Target, acyl carrier protein: MNNILESDVGKRVVAVISKKFNIKEEINGSANFINDFGADSIDVVELIMELEEEFGIEIPAEESEKILTADLAILYIQAHI

Starting binder, a 117-residue nanobody (VHH): QVQLVESGGGLVQSGDSLRLSCTASGRLADLYAVGWYRQAPGKRRELVADIDDGYTIDYADSVKGRFTISRDNTKDTVYLQMNSLKPEDTAVYYCNALSAKPLYNYWGKGTQVTVSS

The predicted pose of the binder on its target:
């Protein structure tokens, strides 16, 4: 959702995603990394690792499989920092 | 699992109003946020309006002052009142819900809104 992208966590998540996928325009929080940004499975694993490093957390594999949009990433990270 | 079913779309003239409804098969109150997206032919899907569990509302700039989102948790339904419709509002409108438990995005199948000049 758009308002969570404006949070401190949201802005940092968007920055990591935009850099990873070389996105120049505004990101829709519901955009799917695979379907909308053309990510393959390796790209998503790398993104999750970059988010873990950015926030100093570990994301279990079963949760990382669900994190295919920016808003899901923000929700997870906000609950675990 | 939550299913989202949209209704209320149709063909209208410029300046008309429409009200979209989205009914959730589960409890709307348990969702982190619910809202409306739209996709016109050849364009990316864009946020129209959403309302979170703290009742914070966000609108796209293009619809501010014309569209109003509201929720009725007793009916598990979210509404989009669309006033002063323009041909530019022509799109498929999708209901979306963001869930924290389980961590998931739910989508409806969409309802077509067509605004003729």
């Amino acid at each position: 959702m758009n308002n969570i992208l404006e949070s401190d966590v949201g802005k940092r998540v968007v920055a990591v995603i935009s850099k990873k996928f070389n996105i120049k325009e505004e990101i829709n929080g519901s955009a799917n990394f695979i379907n909308d940004f053309g990510a393959d499975s390796i790209d998503v694993v790398e993104l999750i690792m970059e988010l873990e490093e950015e926030f100093g957390i570990e994301i279990p594999a079963e949760e990382s499989e669900k994190i295919l949009t920016a808003d899901l990433a923000i929700l997870y990270i906000q609950a675990h920092i | 699992q939550v299913q989202l079913v949209e209704s209320g779309g149709g063909l209208v003239q410029s300046g008309d109003s429409l009200r979209l409804s989205c009914t959730a098969s589960g409890r709307l109150a348990d969702l982190y946020a619910v809202g409306w997206y739209r996709q016109a032919p050849g364009k990316r899907r864009e946020l129209v309006a959403d309302i979170d569990d703290g009742y914070t509302i966000d609108y796209a700039d293009s619809v501010k002052g014309r569209f109003t989102i509201s929720r009725d948790n007793t009916k598990d339904t979210v509404y989009l009142q669309m006033n002063s419709l323009k041909p530019e509002d022509t799109a498929v409108y999708y209901c979306n819900a963001l869930s924290a438990k389980p961590l998931y995005n739910y989508w409806g199948k969409g309802t077509q809104v067509t605004v003729s000049s």

The site joined the target's N-terminus (M1 to I4), a loop region around N28 and S30, and a stretch from the mid-60s to Q78 that included the hydrophobic helix residues L72 and L75. In the starting model, the nanobody's CDR2 lay against the N-terminus, CDR1 and CDR3 reached L75, and the framework met the loop region. Residues are numbered sequentially along each chain, not by an antibody scheme.

Every structure and binding outcome here was computed, not measured. Each variant carried one swap in the binder and was compared with the current lead, initially the starting design.

L103R was predicted to weaken binding greatly. In the lead, this CDR3 leucine rested against target L72 and L75, whereas the arginine variant could not be placed on the target reliably. A long, charged side chain was probably a poor partner for two leucines.

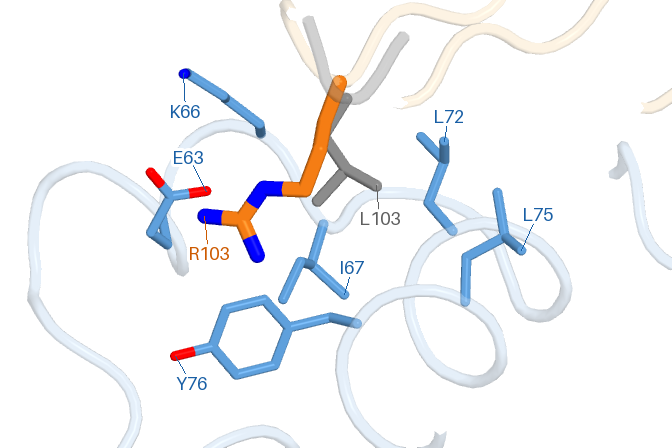
L103R overlaid on the earlier design's pose near target K66, L72, L75 and Y76, with the old side chain in gray, the new one in orange and target residues in blue. Throughout, dashed lines are the polar contacts of just the one model drawn; the text counts only contacts that most of the models share.

N105V underperformed badly in silico. The CDR3 asparagine had made a hydrogen bond to target T69, and with valine the binding mode became uncertain. Valine is nonpolar and branches close to the backbone, and either property may have been unsuitable here.

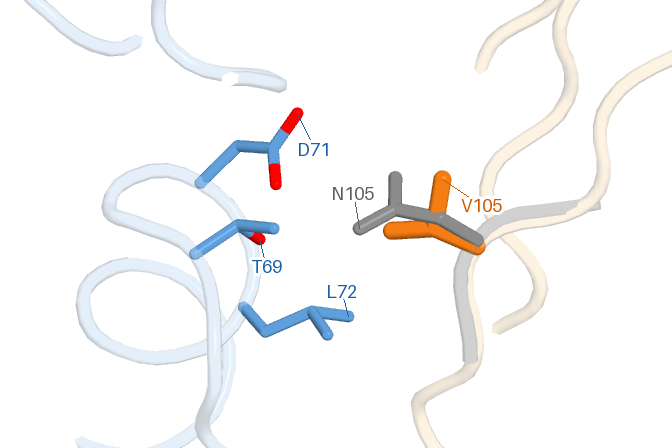
N105V overlaid on the earlier design's pose, with target T69, D71 and L72.

A tyrosine at the same position, N105Y, was predicted to be strongly deleterious. No dependable model showed what replaced the contact with target T69. Tyrosine can form hydrogen bonds, but its ring may have needed more room than the site offered.

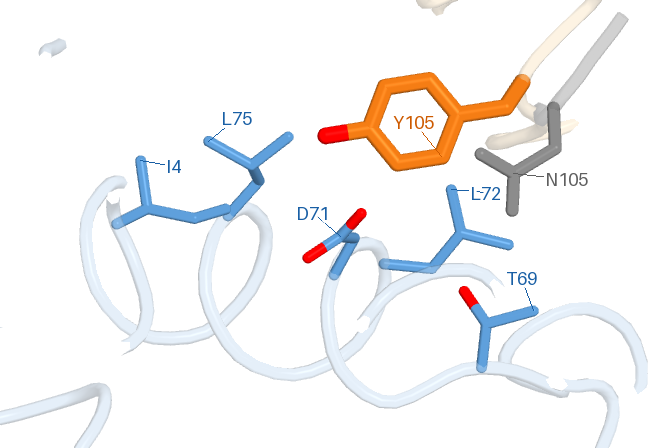
N105Y with target T69, D71, L72 and L75.

In CDR2, D50M sharply weakened predicted binding. The aspartate had touched target M1 and hydrogen-bonded to the backbone of N2. Methionine cannot stand in for a carboxylate in such a bond, so the swap plausibly loosened the hold on the N-terminus, although the variant's placement was too uncertain to confirm this.

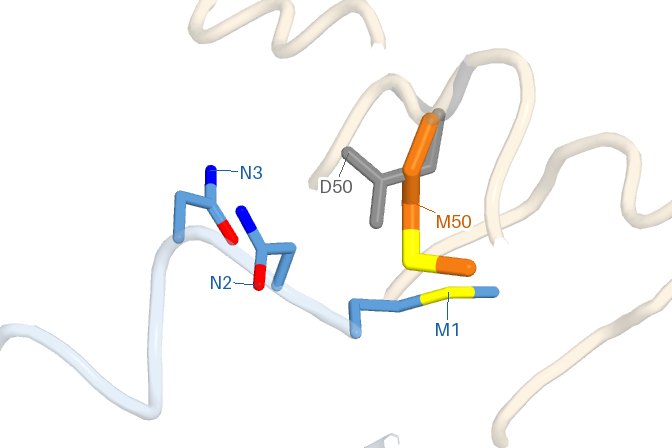
D50M overlaid on the earlier design's pose, with target M1, N2 and N3.

L103F fell far behind the lead in silico. Phenylalanine preserved the hydrophobic character of the leucine that had met target L72 and L75, yet no trustworthy complex emerged. This suggested that shape mattered too, with a flat, rigid ring fitting less well than a branched aliphatic chain.

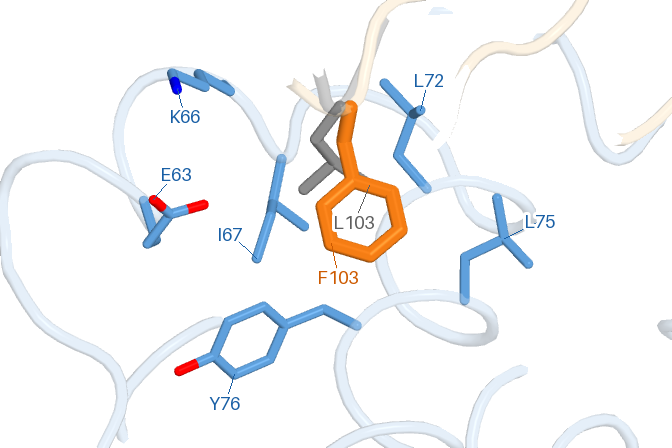
L103F overlaid on the earlier design's pose, with target K66, I67, L72, L75 and Y76.

The CDR1 swap Y32R was predicted to be highly deleterious. The tyrosine had lain against target I4 and L75, and the arginine variant had no well-defined position on the target. Trading an aromatic ring for a flexible, charged chain probably left this hydrophobic pair poorly covered.

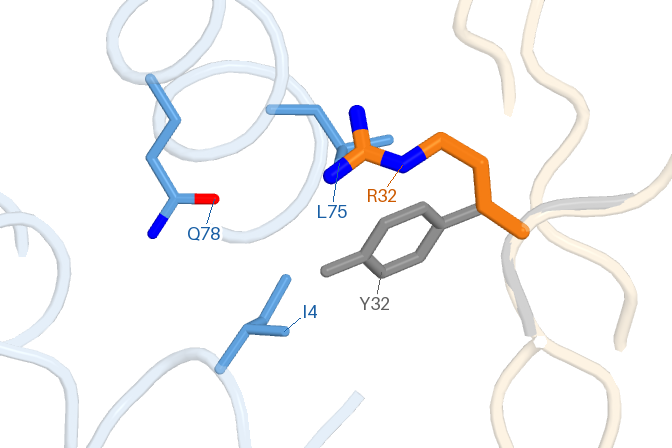
Y32R overlaid on the earlier design's pose, with target I4, L75 and Q78.

Y32L also underperformed by a wide margin in silico, and its contacts could not be read reliably. Leucine is nonpolar, so an unwelcome charge could not account for both results at this position. Covering target I4 and L75 seemed to call for the reach or flat face of a ring.

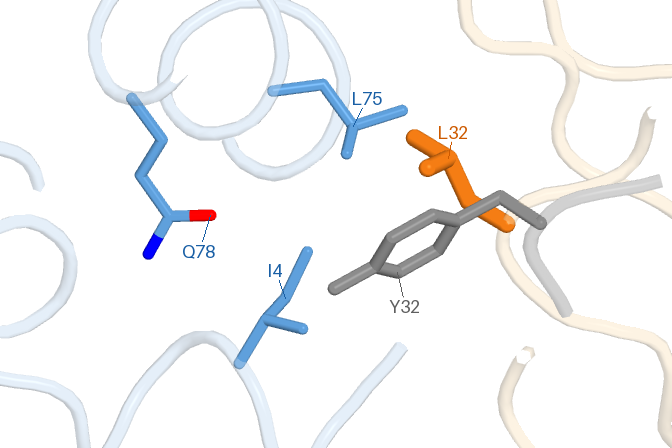
Y32L overlaid on the earlier design's pose, with target I4, L75 and Q78.

With N105H, predicted binding was much weaker. Histidine is polar like the asparagine that had bonded to target T69, but the complex was again poorly defined. Taken with valine and tyrosine, it pointed to a position intolerant of rings or of branching near the backbone.

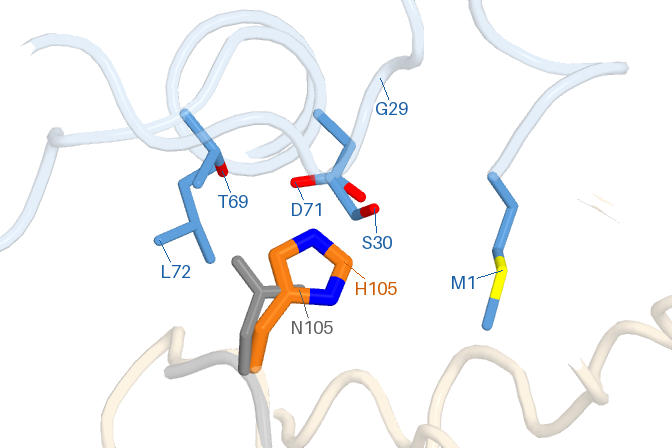
N105H overlaid on the earlier design's pose, with target S30, T69, D71 and L72.

L98I was predicted to weaken binding severely. This CDR3 leucine had sat among target M1, D71, L72 and L75, linking the N-terminus to the helix. Its isomer gave no credible binding mode. Since the two have the same size and similar hydrophobicity, the position of the branch probably disturbed a close fit or the shape of the loop.

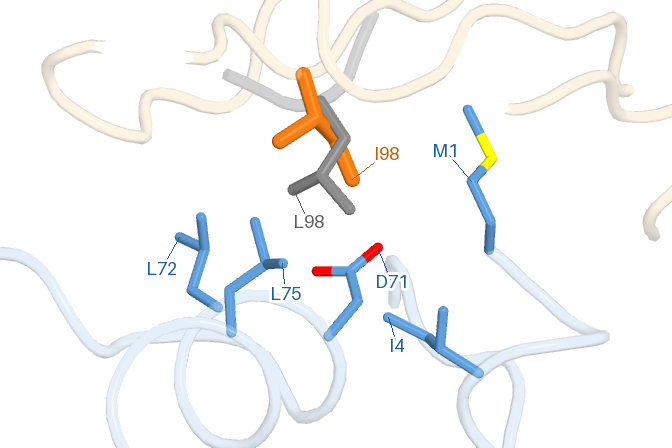
L98I overlaid on the earlier design's pose, with target M1, I4, D71, L72 and L75.

N105D outperformed the starting design in silico and became the current lead. The hydrogen bond to target T69 disappeared, and the aspartate lay against L72 instead, so that bond was evidently dispensable. Aspartate has nearly the same outline as asparagine, which fitted a preference for a small polar side chain of that shape. The new contact did not explain why a negative charge helped.

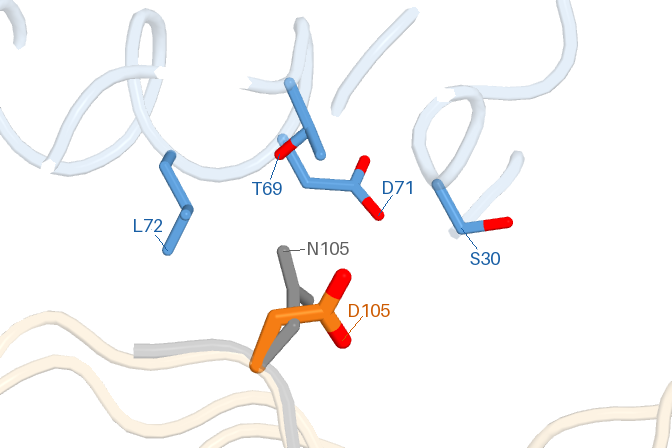
N105D with target S30, T69, D71 and L72.

Tried again on the lead carrying D105, L103R was predicted to be strongly deleterious. The leucine now contacted target K66 and Y76 as well as L72 and L75, while the arginine variant once more lacked a reliable placement. Besides mismatching a largely hydrophobic patch, its positive charge may have been repelled by K66.

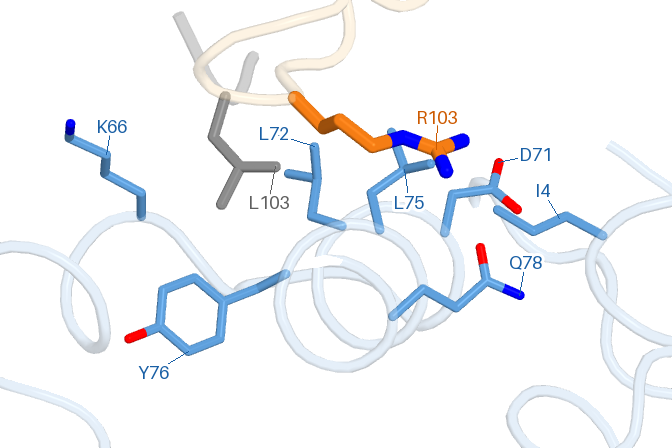
L103R overlaid on the earlier design's pose, with target K66, L72, L75 and Y76.

D58Y was predicted to strengthen binding and was carried forward alongside N105D. In the preceding lead, this CDR2 aspartate had only grazed target N2 and N3. The tyrosine made fuller contact with N2. A ring can lie flat against an asparagine amide, and the added surface was a likely source of the gain.

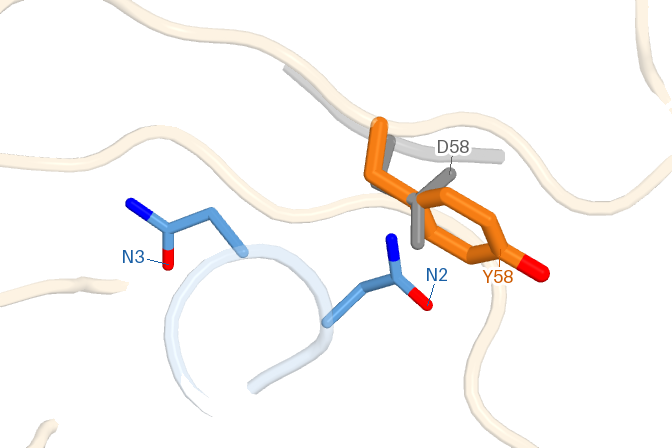
D58Y with target N2 and N3.

The CDR3 swap Y104A was predicted to be beneficial, and it joined the other two in the current lead. Both the tyrosine and the alanine merely brushed target L72, so the contacts did not account for the improvement. Removing a bulky side chain may have helped the loop settle.

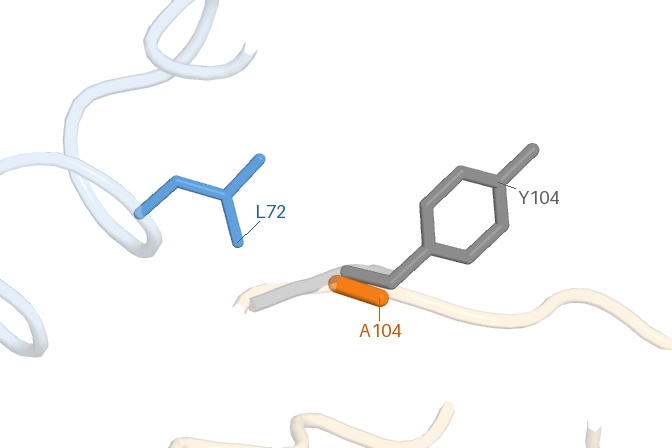
Y104A with target L72.

Y32F was essentially neutral in silico, and the lead kept its tyrosine. Phenylalanine met target I4 and L75 just as tyrosine had. Set beside the arginine and leucine results, which came from an earlier lead, this implied that the aromatic ring mattered and the hydroxyl added little.

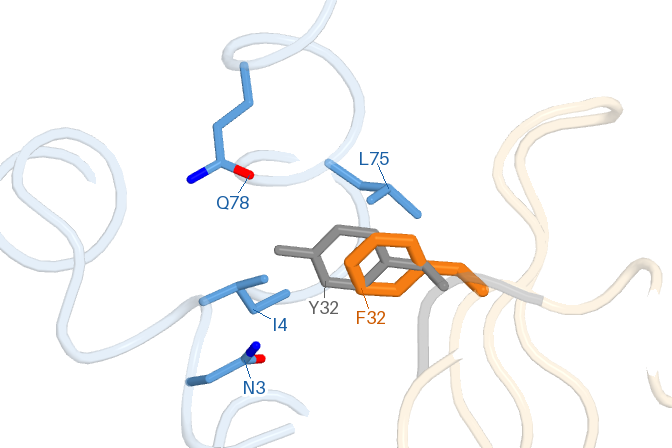
Y32F with target N3, I4, L75 and Q78.

On the lead with three swaps, L103F was predicted to weaken binding and was not kept. The leucine had touched target K66, I67, L72, L75 and Y76. Phenylalanine retained L75 and Y76 and reached H80, but lost K66, I67 and L72. The ring appeared to sit farther along the helix, leaving part of the patch uncovered. The penalty was milder than in the starting design, but leucine was preferred in both settings.

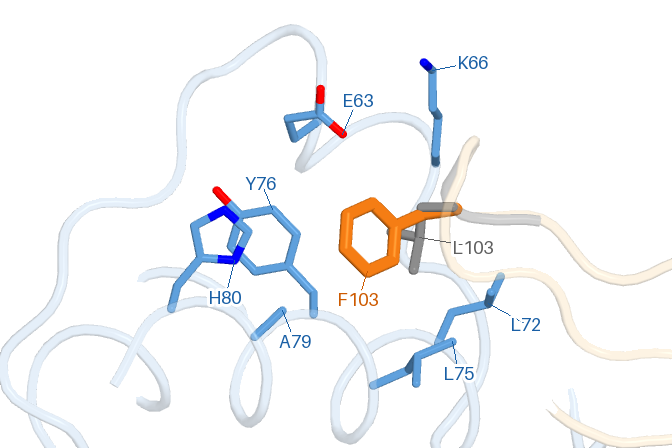
L103F with target K66, L72, L75, Y76 and H80.

D52P underperformed the current lead heavily in silico. The CDR2 aspartate had hydrogen-bonded to target N3, whereas proline only rested against it. The losses spread: binder A33 and D50 both lost contact with target M1, and D50 lost its bond to the backbone of N2. Proline lacks a polar side chain and restricts the backbone, so it may have both removed an anchor and distorted the loop around the N-terminus.

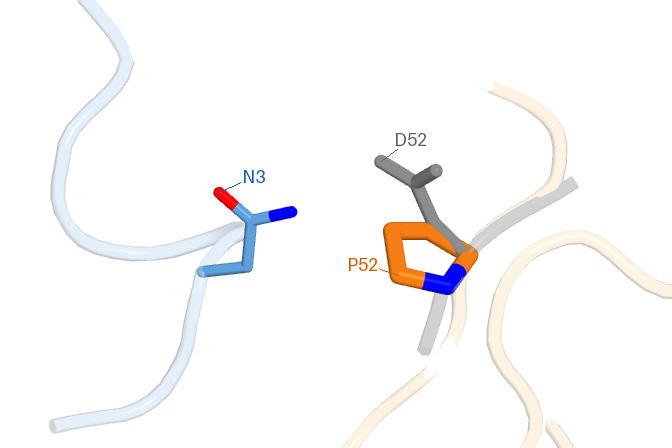
D52P with target N3.

Y58F left predicted binding about the same, so Y58 stayed. Either ring lay against target N2, supporting the view that the earlier gain at this position came from the aromatic surface rather than the hydroxyl.

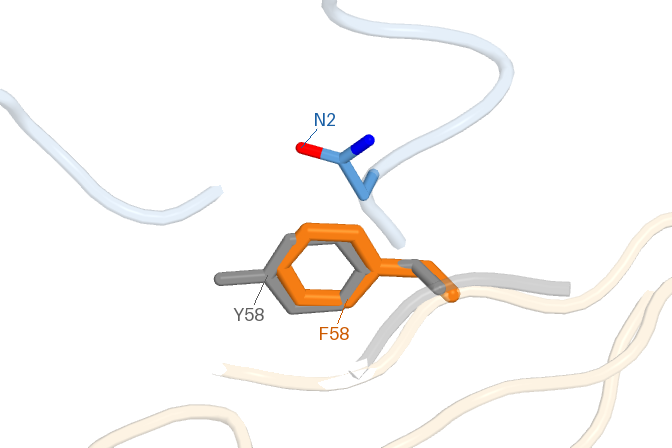
Y58F with target N2.

T56I was predicted to be neutral and was not adopted. The CDR2 threonine had sat against target N3, while isoleucine made only glancing contact. That contact seemed to contribute little, and a more hydrophobic side chain offered no advantage beside a polar asparagine.

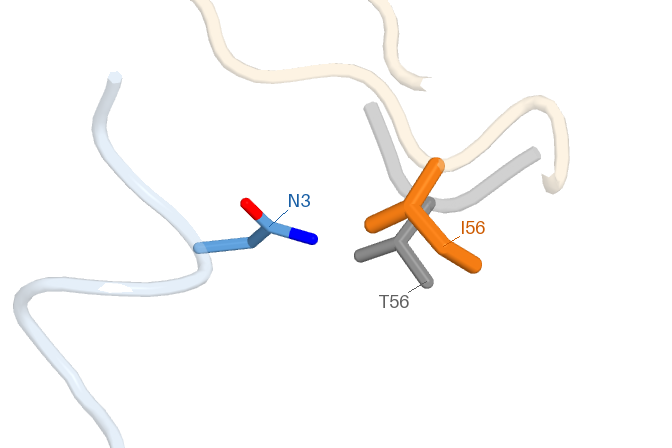
T56I with target N3.

The best design overall combined D58Y, Y104A and N105D. It far outperformed the starting design in silico, although its modelled interface was only moderately confident.

Final binder: QVQLVESGGGLVQSGDSLRLSCTASGRLADLYAVGWYRQAPGKRRELVADIDDGYTIYYADSVKGRFTISRDNTKDTVYLQMNSLKPEDTAVYYCNALSAKPLADYWGKGTQVTVSS

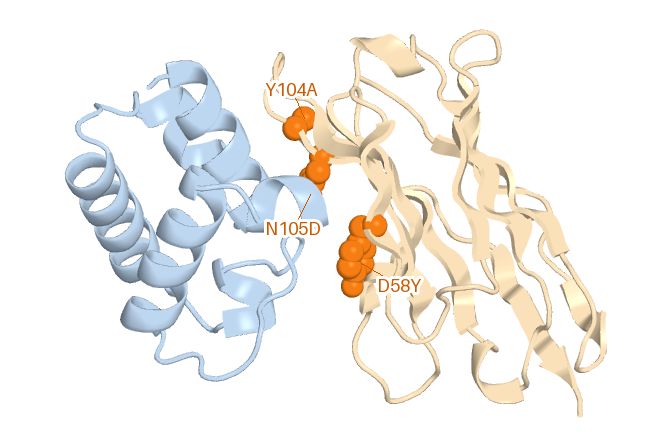
The whole final complex, with the target in pale blue, the binder in pale orange and the side chains that differ from the start as orange spheres.

The predictions favored a binder that held the target's N-terminus and the neighboring hydrophobic helix face together. At the N-terminus, they favored keeping the short, polar side chains of binder D50 and D52, which hydrogen-bonded to the backbone of target N2 and to N3. An aromatic ring at binder position 58, either tyrosine or phenylalanine, suited target N2, while position 56 accepted threonine or isoleucine.

On the helix face, the predictions favored particular hydrophobic shapes: an aromatic ring at binder position 32 over target I4 and L75, leucine at 98 among M1, D71 and L75, and leucine at 103 against K66, I67, L72, L75 and Y76. Next to these, alanine was preferred to tyrosine at 104, and aspartate did best at 105, though neither was a main contact in the final model. Binder framework residues Y37, R45 and W107 met the target loop at N28 and S30, but were never varied, so their contribution was untested.

The swaps to avoid, according to the predictions, were arginine at binder position 32 or 103, methionine at 50, proline at 52, and valine or a ring at 105. Even swaps between hydrophobic residues, such as Y32L, L98I and L103F, were disfavored, which suggested that this surface needed a matching shape as well as matching chemistry.